How can a small protein grip a helical surface where positive and negative side chains crowd around a few greasy patches? The target is a DUF465 domain-containing protein from Deferribacterales, possibly one domain of a longer chain. At this site D18, R20, K21 and E24 lie close to L22, A25 and F29, while a second stretch mixes K49, E52, R59, D62 and K63 with I53 and I55. A binder has to pair the charges and also cover the grease.

Target sequence: MLKVENELVEKMVQTDQDFRKLFEAHISFEQDLEALYSLKYFPPEVEAKIKEIKISKLRGKDKMEMLLAQKKSENNK

The binder is a nanobody, numbered here sequentially along its chain. Three loops, CDR1 to CDR3, do most of the touching.

Starting nanobody: QVQLVESGGGLAKPGGSLRLSCVATGTSVSLGIVGWYRQAPGKDRELVAEIYSSGGTKYADSVKGRFTISRDDAKNAVYLQMSDLKSEDTAVYYCNIFEIGPSLRRGDFGNYWGQGTRVTVSS

How are the changes judged? Nothing here has been tested in a lab: the structures are predictions, and each effect is read from a prediction model's interface score. Each mutant is compared with the reference, the best design so far.

## L31V + L104R

What happens when L31 in CDR1 becomes valine and L104 in CDR3 becomes arginine? The mutant is inferior by the score, and the reference stays. V31 still packs against the target's E52, as L31 does. At 104, the backbone H-bond to R59 disappears, and R104 only grazes M66. Losing that bond is a plausible cost, though the two changes are not separated.

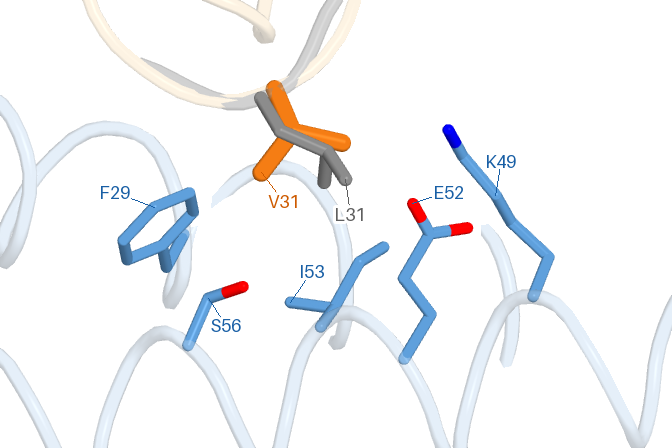
L31V near target residues F29, K49, E52, I53 and S56, with the old side chain gray, the new one orange and the target blue. These views use one predicted model apiece and draw its polar contacts as dashes; the text counts only contacts that most of the models share.

## I33G + I100H

Can I33 in CDR1 give way to glycine while I100 in CDR3 becomes histidine? The mutant scores far below the reference, which is kept. In the reference, I33 packs on the target's K21 and A25, and I100 covers L22, F29 and R59. The model finds no reliable placement for the mutant. Both changes remove greasy surface, which probably hurts, but their shares are unknown.

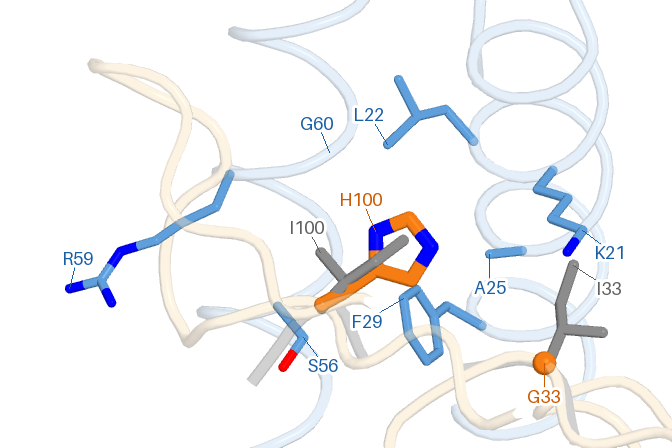
I33G and I100H, laid onto the reference's pose, near target residues K21, L22, A25, F29, S56, R59 and G60.

## S30E + I100G

What if S30 in CDR1 becomes glutamate and I100 becomes glycine? This mutant is expected to be a much weaker binder, so the reference holds. S30 had an H-bond to the target's K49, and I100 had its greasy contacts plus a backbone H-bond to S56. No dependable pose shows what replaces them. Glycine has no side chain to cover L22 and F29, a likely part of the problem.

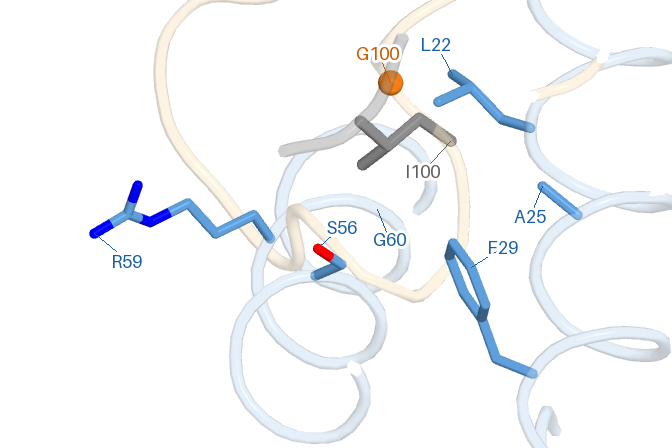
I100G, laid onto the reference's pose, near target residues L22, A25, F29, S56, R59 and G60.

## I100W + F109H

Does a larger aromatic at 100 work, with F109, also in CDR3, changed to histidine? The pair is predicted to impair binding severely, and the reference remains. W100 still packs on L22, F29 and R59, but its backbone bond to S56 is gone. H109 makes only slight contact with D18 and K63, where F109 packed. The whole pose shifts, and S53 loses its H-bonds to the target's S28. Tryptophan's bulk may push the loop away, though H109 could contribute.

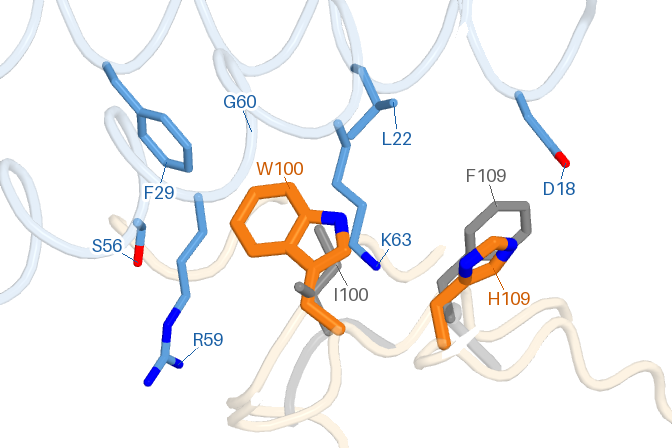
I100W and F109H, with the old binder laid onto the new pose, near target residues D18, L22, F29, S56, R59, G60 and K63.

## I33L + G101E

Is leucine an acceptable swap for I33 when G101 in CDR3 also becomes glutamate? By the score the mutant is far inferior, and it is not carried forward. I33 packs on K21 and A25, while G101 lightly touches S56 and R59. The new pose cannot be trusted, so the contacts offer no explanation. Leucine is as greasy as isoleucine, and glutamate could in principle pair with R59.

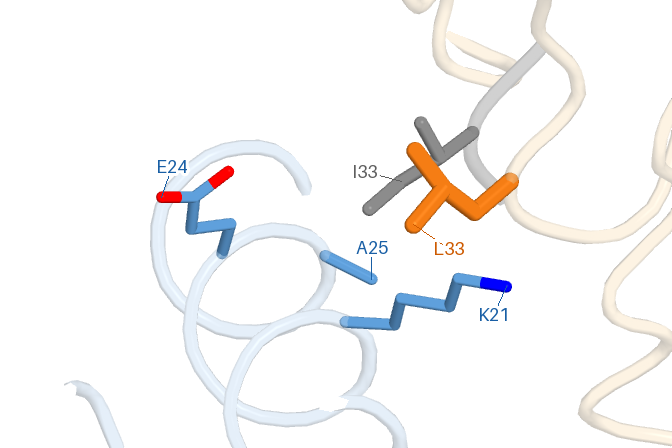
I33L near target residues K21, E24 and A25.

## G32M + N96W

What do two bulkier side chains do, methionine for G32 in CDR1 and tryptophan for N96 in CDR3? They are predicted to weaken binding greatly, and the reference is unchanged. N96 makes an H-bond to the target's K21, and G32 sits lightly against F29. The mutant has no convincing pose. Large side chains in place of small ones may not fit here, but neither change is tested alone.

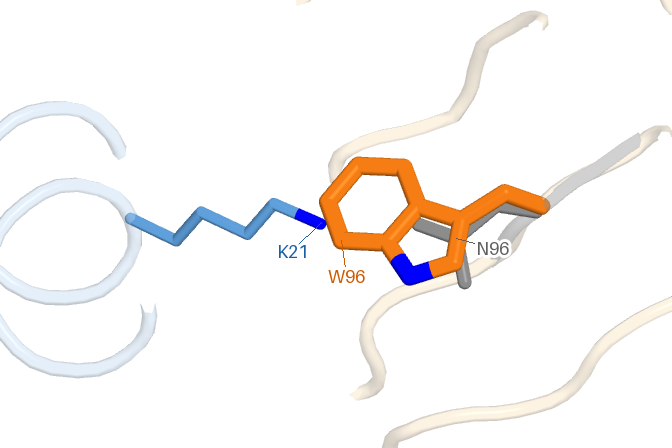
N96W, laid onto the reference's pose, near target residue K21.

## S54D

Can S54 in CDR2 carry a negative charge? With aspartate there, the mutant scores far below the reference, which stays. S54 has a backbone H-bond to the target's S28, and its side chain bonds to S28 and Q31. The prediction gives no firm arrangement for D54. One likely reason is charge, since the target's acidic D32 is close by.

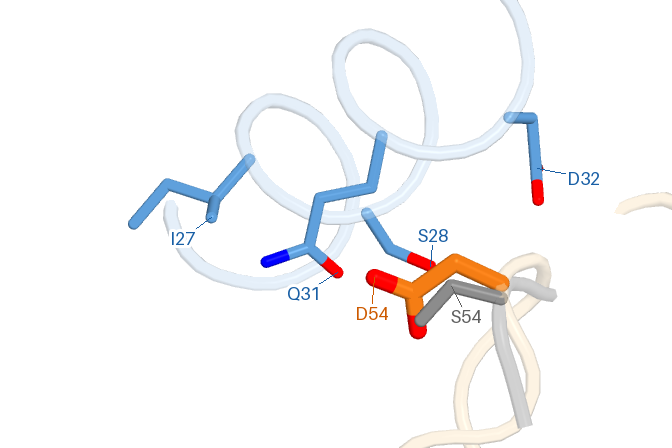
S54D, laid onto the reference's pose, near target residues I27, S28, Q31 and D32.

## S54R + G101I

And a positive charge at 54, with isoleucine at 101? This mutant is also expected to be a far weaker binder, and the reference is kept. The S54 bonds to S28 and Q31 are again at stake, as is G101's light touch on S56 and R59. Without a confident pose, the contacts cannot say which change is to blame; bulky isoleucine in place of glycine is one suspect.

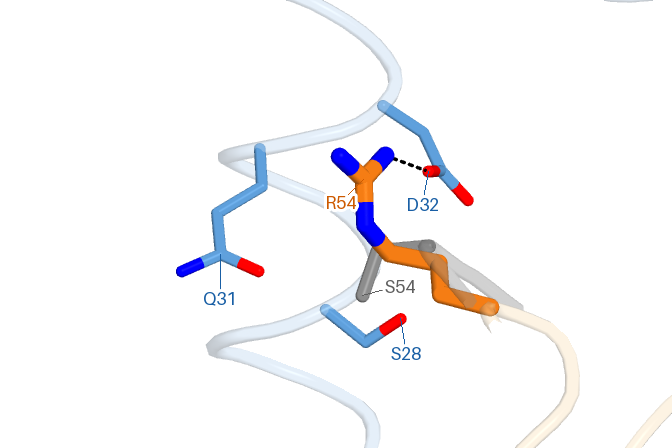
S54R near target residues S28, Q31 and D32.

## I33V

What does trimming I33 to valine do on its own? The mutant is superior by the score and becomes the new reference. The contacts do not explain why. V33 still packs on K21 but no longer on A25, and the backbone bonds from I100 to S56 and from G107 to K63 drop out. A slightly smaller greasy side chain may simply fit better.

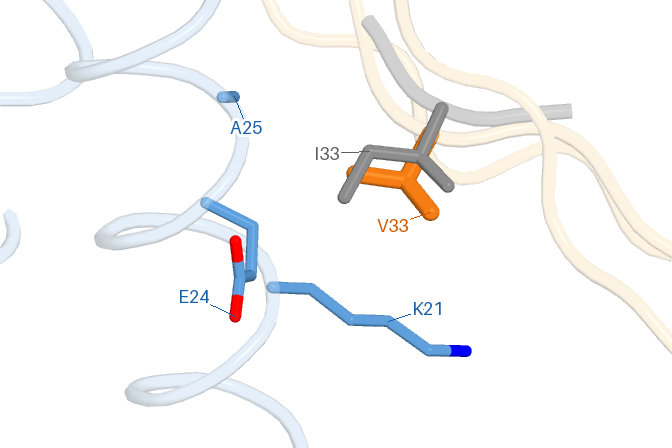
I33V near target residues K21, E24 and A25.

## R106Y

Can R106 in CDR3 be exchanged for tyrosine? The score barely moves, so the reference stays as it is. R106 has no steady target contact in this reference, whereas Y106 packs on D62 and forms an H-bond with it. Backbone bonds also appear from I100 to S56 and from P102 to R59. Why these extra contacts bring no predicted gain is not clear from the model.

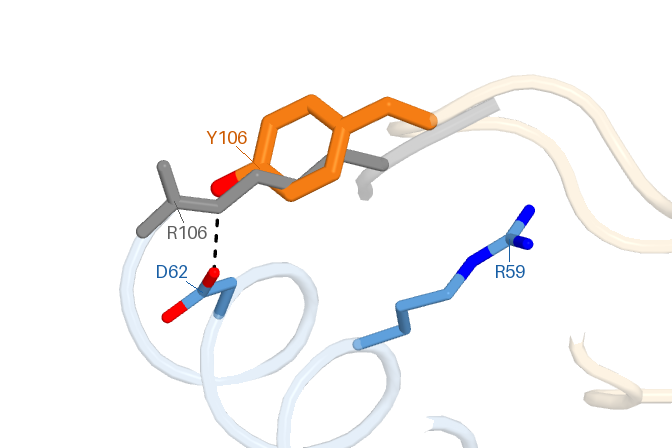
R106Y near target residues R59 and D62.

## G56R + G101S

What if two glycines gain side chains, arginine at 56 in CDR2 and serine at 101? The pair is predicted to improve binding and is carried forward as the reference. G56 touched nothing steadily. R56 forms a salt bridge with the target's E24 and H-bonds to the E24 backbone and to S28. S101 still makes only light contact. S53 and S54 lose bonds to S28, yet the new charge pairing probably outweighs this. The pair is not split, so S101 may also matter.

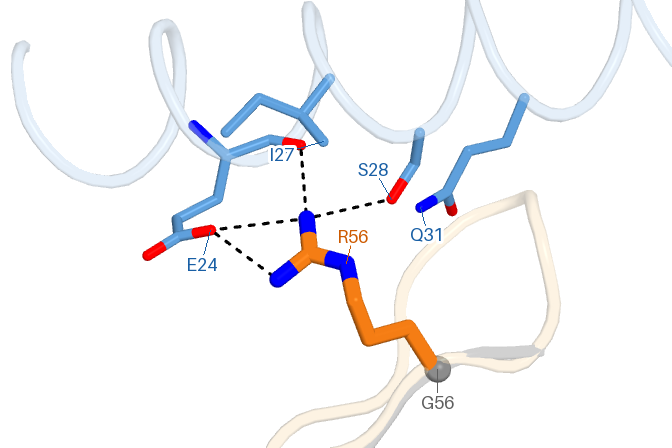
G56R near target residues E24, I27, S28 and Q31.

## L31V + Y52I

Can L31 shrink to valine while Y52 in CDR2 loses its aromatic ring to isoleucine? The mutant is far inferior by the score, and the reference remains. V31 loses the packing on E52, and I52 packs on S28 instead of E24. S53 lets go of F29, and E50 now sits near E24, a like charge. Losing the broad tyrosine surface may be part of the cause, but the changes came together.

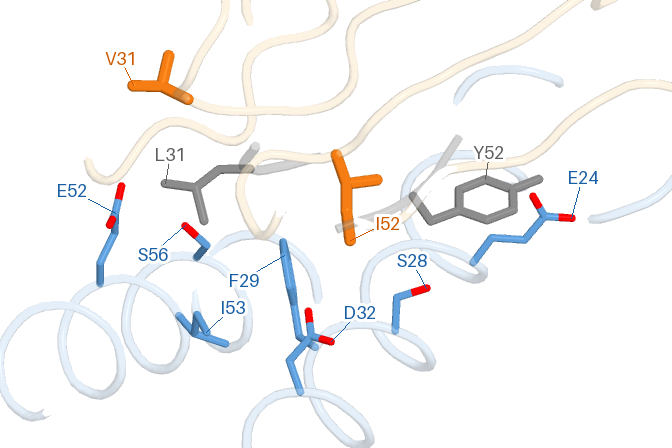
L31V and Y52I near target residues E24, S28, F29, D32, E52, I53 and S56.

## S53H + L104D

Does histidine suit position 53 in CDR2, with aspartate at 104? The mutant is predicted to weaken binding, and it is set aside. H53 keeps the H-bond to D32 and the packing on F29, and adds contact with D32 and I53. D104 gains a salt bridge with R59 but gives up the backbone bond there. F109 also loses D18. The new pairing may not repay these losses, and neither change can be singled out.

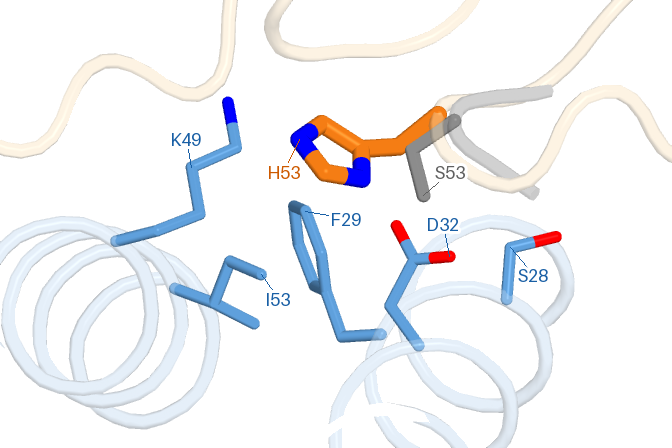
S53H near target residues S28, F29, D32, K49 and I53.

## R105P

What does proline do in place of R105 in CDR3? Almost nothing by the score, so the reference is retained. Both R105 and P105 merely brush the target's R59, and P102 gains a backbone H-bond to R59. A side chain with so little contact probably has little to lose.

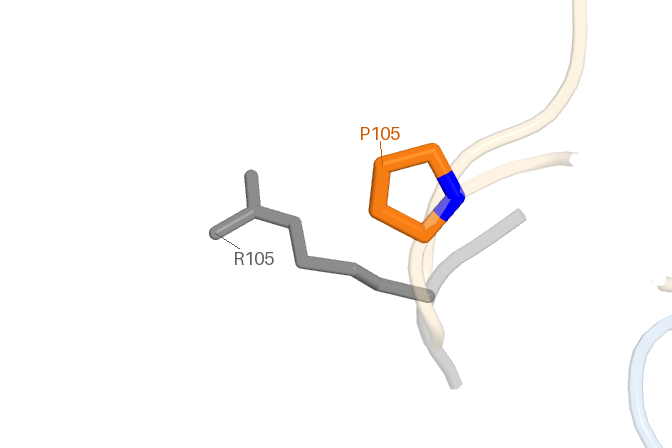
R105P, with no target residue close enough to be drawn.

## S53H + P102D

How does H53 fare beside aspartate at 102 in CDR3? The mutant scores far below the reference, which stays. H53 makes the same contacts as in the earlier pairing. D102 packs on R59, abandoning E52 and I55, and the backbone bonds from I100 to S56 and from L104 to R59 vanish. An acidic group fits poorly beside E52 and greasy I55, a plausible cause, though H53 may add to it.

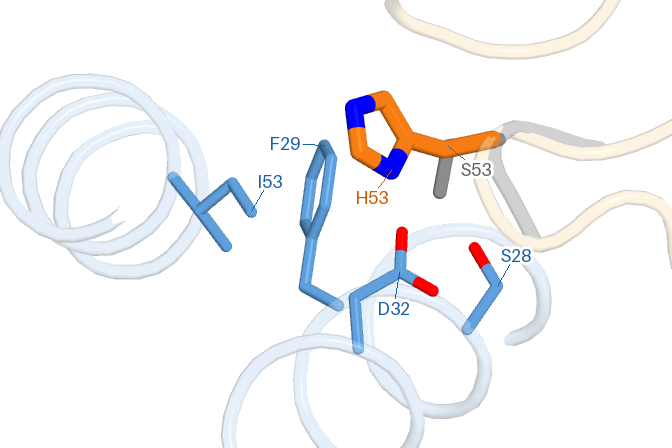
S53H near target residues S28, F29, D32 and I53.

## S53R + R56T

What if the arginine moves, in effect, from 56 to 53, leaving threonine at 56? The mutant is expected to be a much weaker binder, and the reference holds. R53 forms salt bridges with D32 and E52 but sits near K49, a like charge. T56 keeps only an H-bond to Q31, so the E24 salt bridge is gone. L31 and V33 also lose their packing. Losing the E24 pairing is a likely cost, but R53 could share the blame.

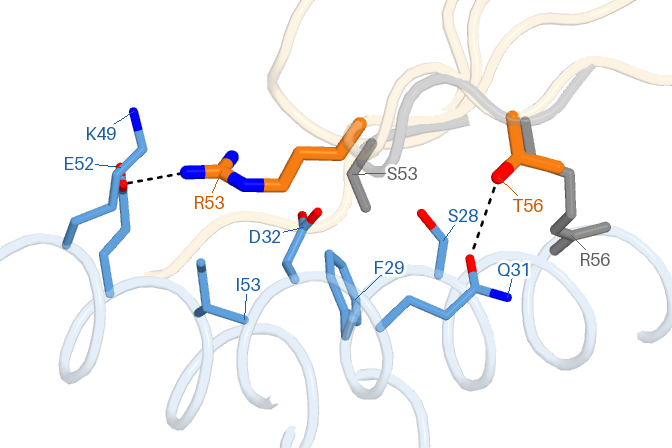
S53R and R56T near target residues S28, F29, Q31, D32, K49, E52 and I53.

## V33E

Can position 33 take a charge? With glutamate there, binding is predicted to be strongly impaired, and the reference is kept. V33 packs on K21 and A25. Glutamate could in principle pair with K21, but no credible pose shows it doing so. A charged group probably sits badly where a greasy one lay against A25.

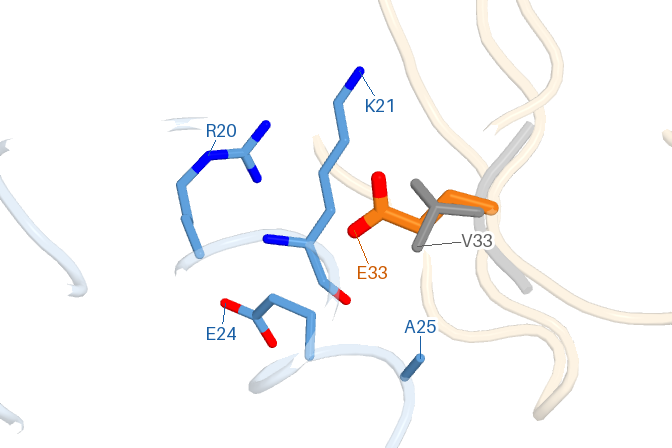
V33E, laid onto the reference's pose, near target residues R20, K21, E24 and A25.

## S54R + I100V

What happens when arginine returns to 54, this time with valine at 100? The mutant is predicted to strengthen binding and becomes the reference. R54 packs on Q31 but gives up the S54 bonds to S28 and Q31. V100 lets go of L22 while keeping F29, S56, R59 and its backbone bond to S56. S53 regains two H-bonds to S28, and V33 also reaches E24. Valine may ease the fit while staying greasy, though the credit cannot be divided.

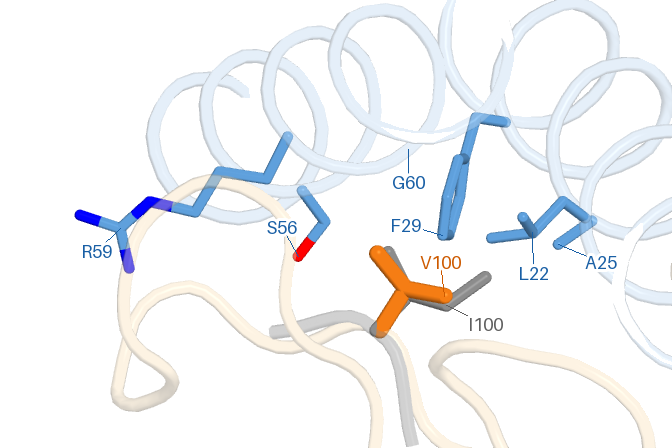
I100V near target residues L22, A25, F29, S56, R59 and G60.

## E50Y + S53H

Can E50 in CDR2 become tyrosine, with histidine again at 53? By the score this mutant is far inferior, and the reference stands. E50 has a salt bridge with the target's R20, and S53 bonds to S28 and D32. The mutant's pose is too uncertain to show what survives. Tyrosine carries no negative charge to pair with R20, a probable loss, but H53 came with it.

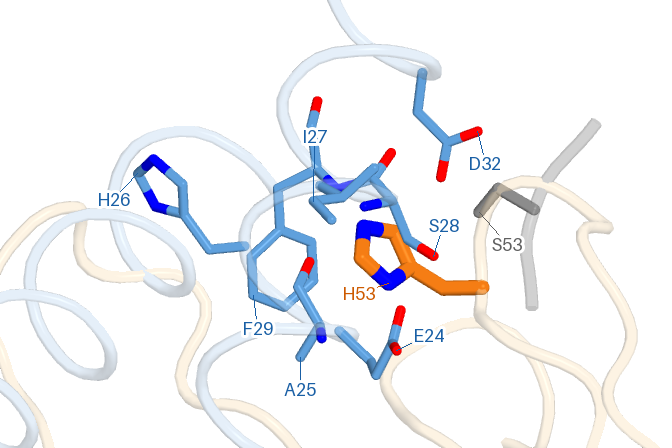
S53H, laid onto the reference's pose, near target residues E24, A25, H26, I27, S28, F29 and D32.

## The best design

Which design ends up on top? It is the one carrying I33V, G56R, G101S, S54R and I100V, and it scores far above the starting nanobody.

Best nanobody: QVQLVESGGGLAKPGGSLRLSCVATGTSVSLGVVGWYRQAPGKDRELVAEIYSRGRTKYADSVKGRFTISRDDAKNAVYLQMSDLKSEDTAVYYCNIFEVSPSLRRGDFGNYWGQGTRVTVSS

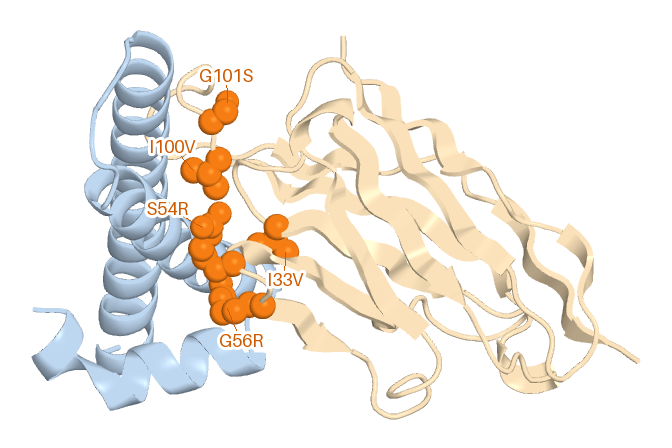
The whole final complex, with the target pale blue, the binder pale orange and the side chains that differ from the start as orange spheres.

## What this target wants

Which positions carry the interface? The predictions favor a compact greasy side chain at 33, against K21 and A25. Valine beats isoleucine there on its own, and glutamate alone fails badly. Position 100 also seems to want modest greasy bulk near F29 and R59: valine belongs to an improved pair, while glycine, histidine and tryptophan appear only in failed ones.

Where does charge help? Keeping E50 opposite R20 and arginine at 56 opposite E24 looks favorable, though both positions were changed only alongside others. At 54, aspartate alone is strongly disfavored. Arginine appears in one failed pair and one improved pair, so its value may depend on its partners.

What is best left alone? Y52 on E24, N96 on K21, P102 on E52 and I55, and F109 on D18 and K63 all lose out when replaced, but always in pairs. The same caution covers S53, whose small side chain bonds to S28 and D32, and L104, whose backbone bonds to R59. Positions 105 and 106 look tolerant, since single changes there leave the score about level.

What should be avoided? Acidic groups at 33 and 54, above all. The predictions also advise against counting contacts alone, because some mutants gain salt bridges and still score lower.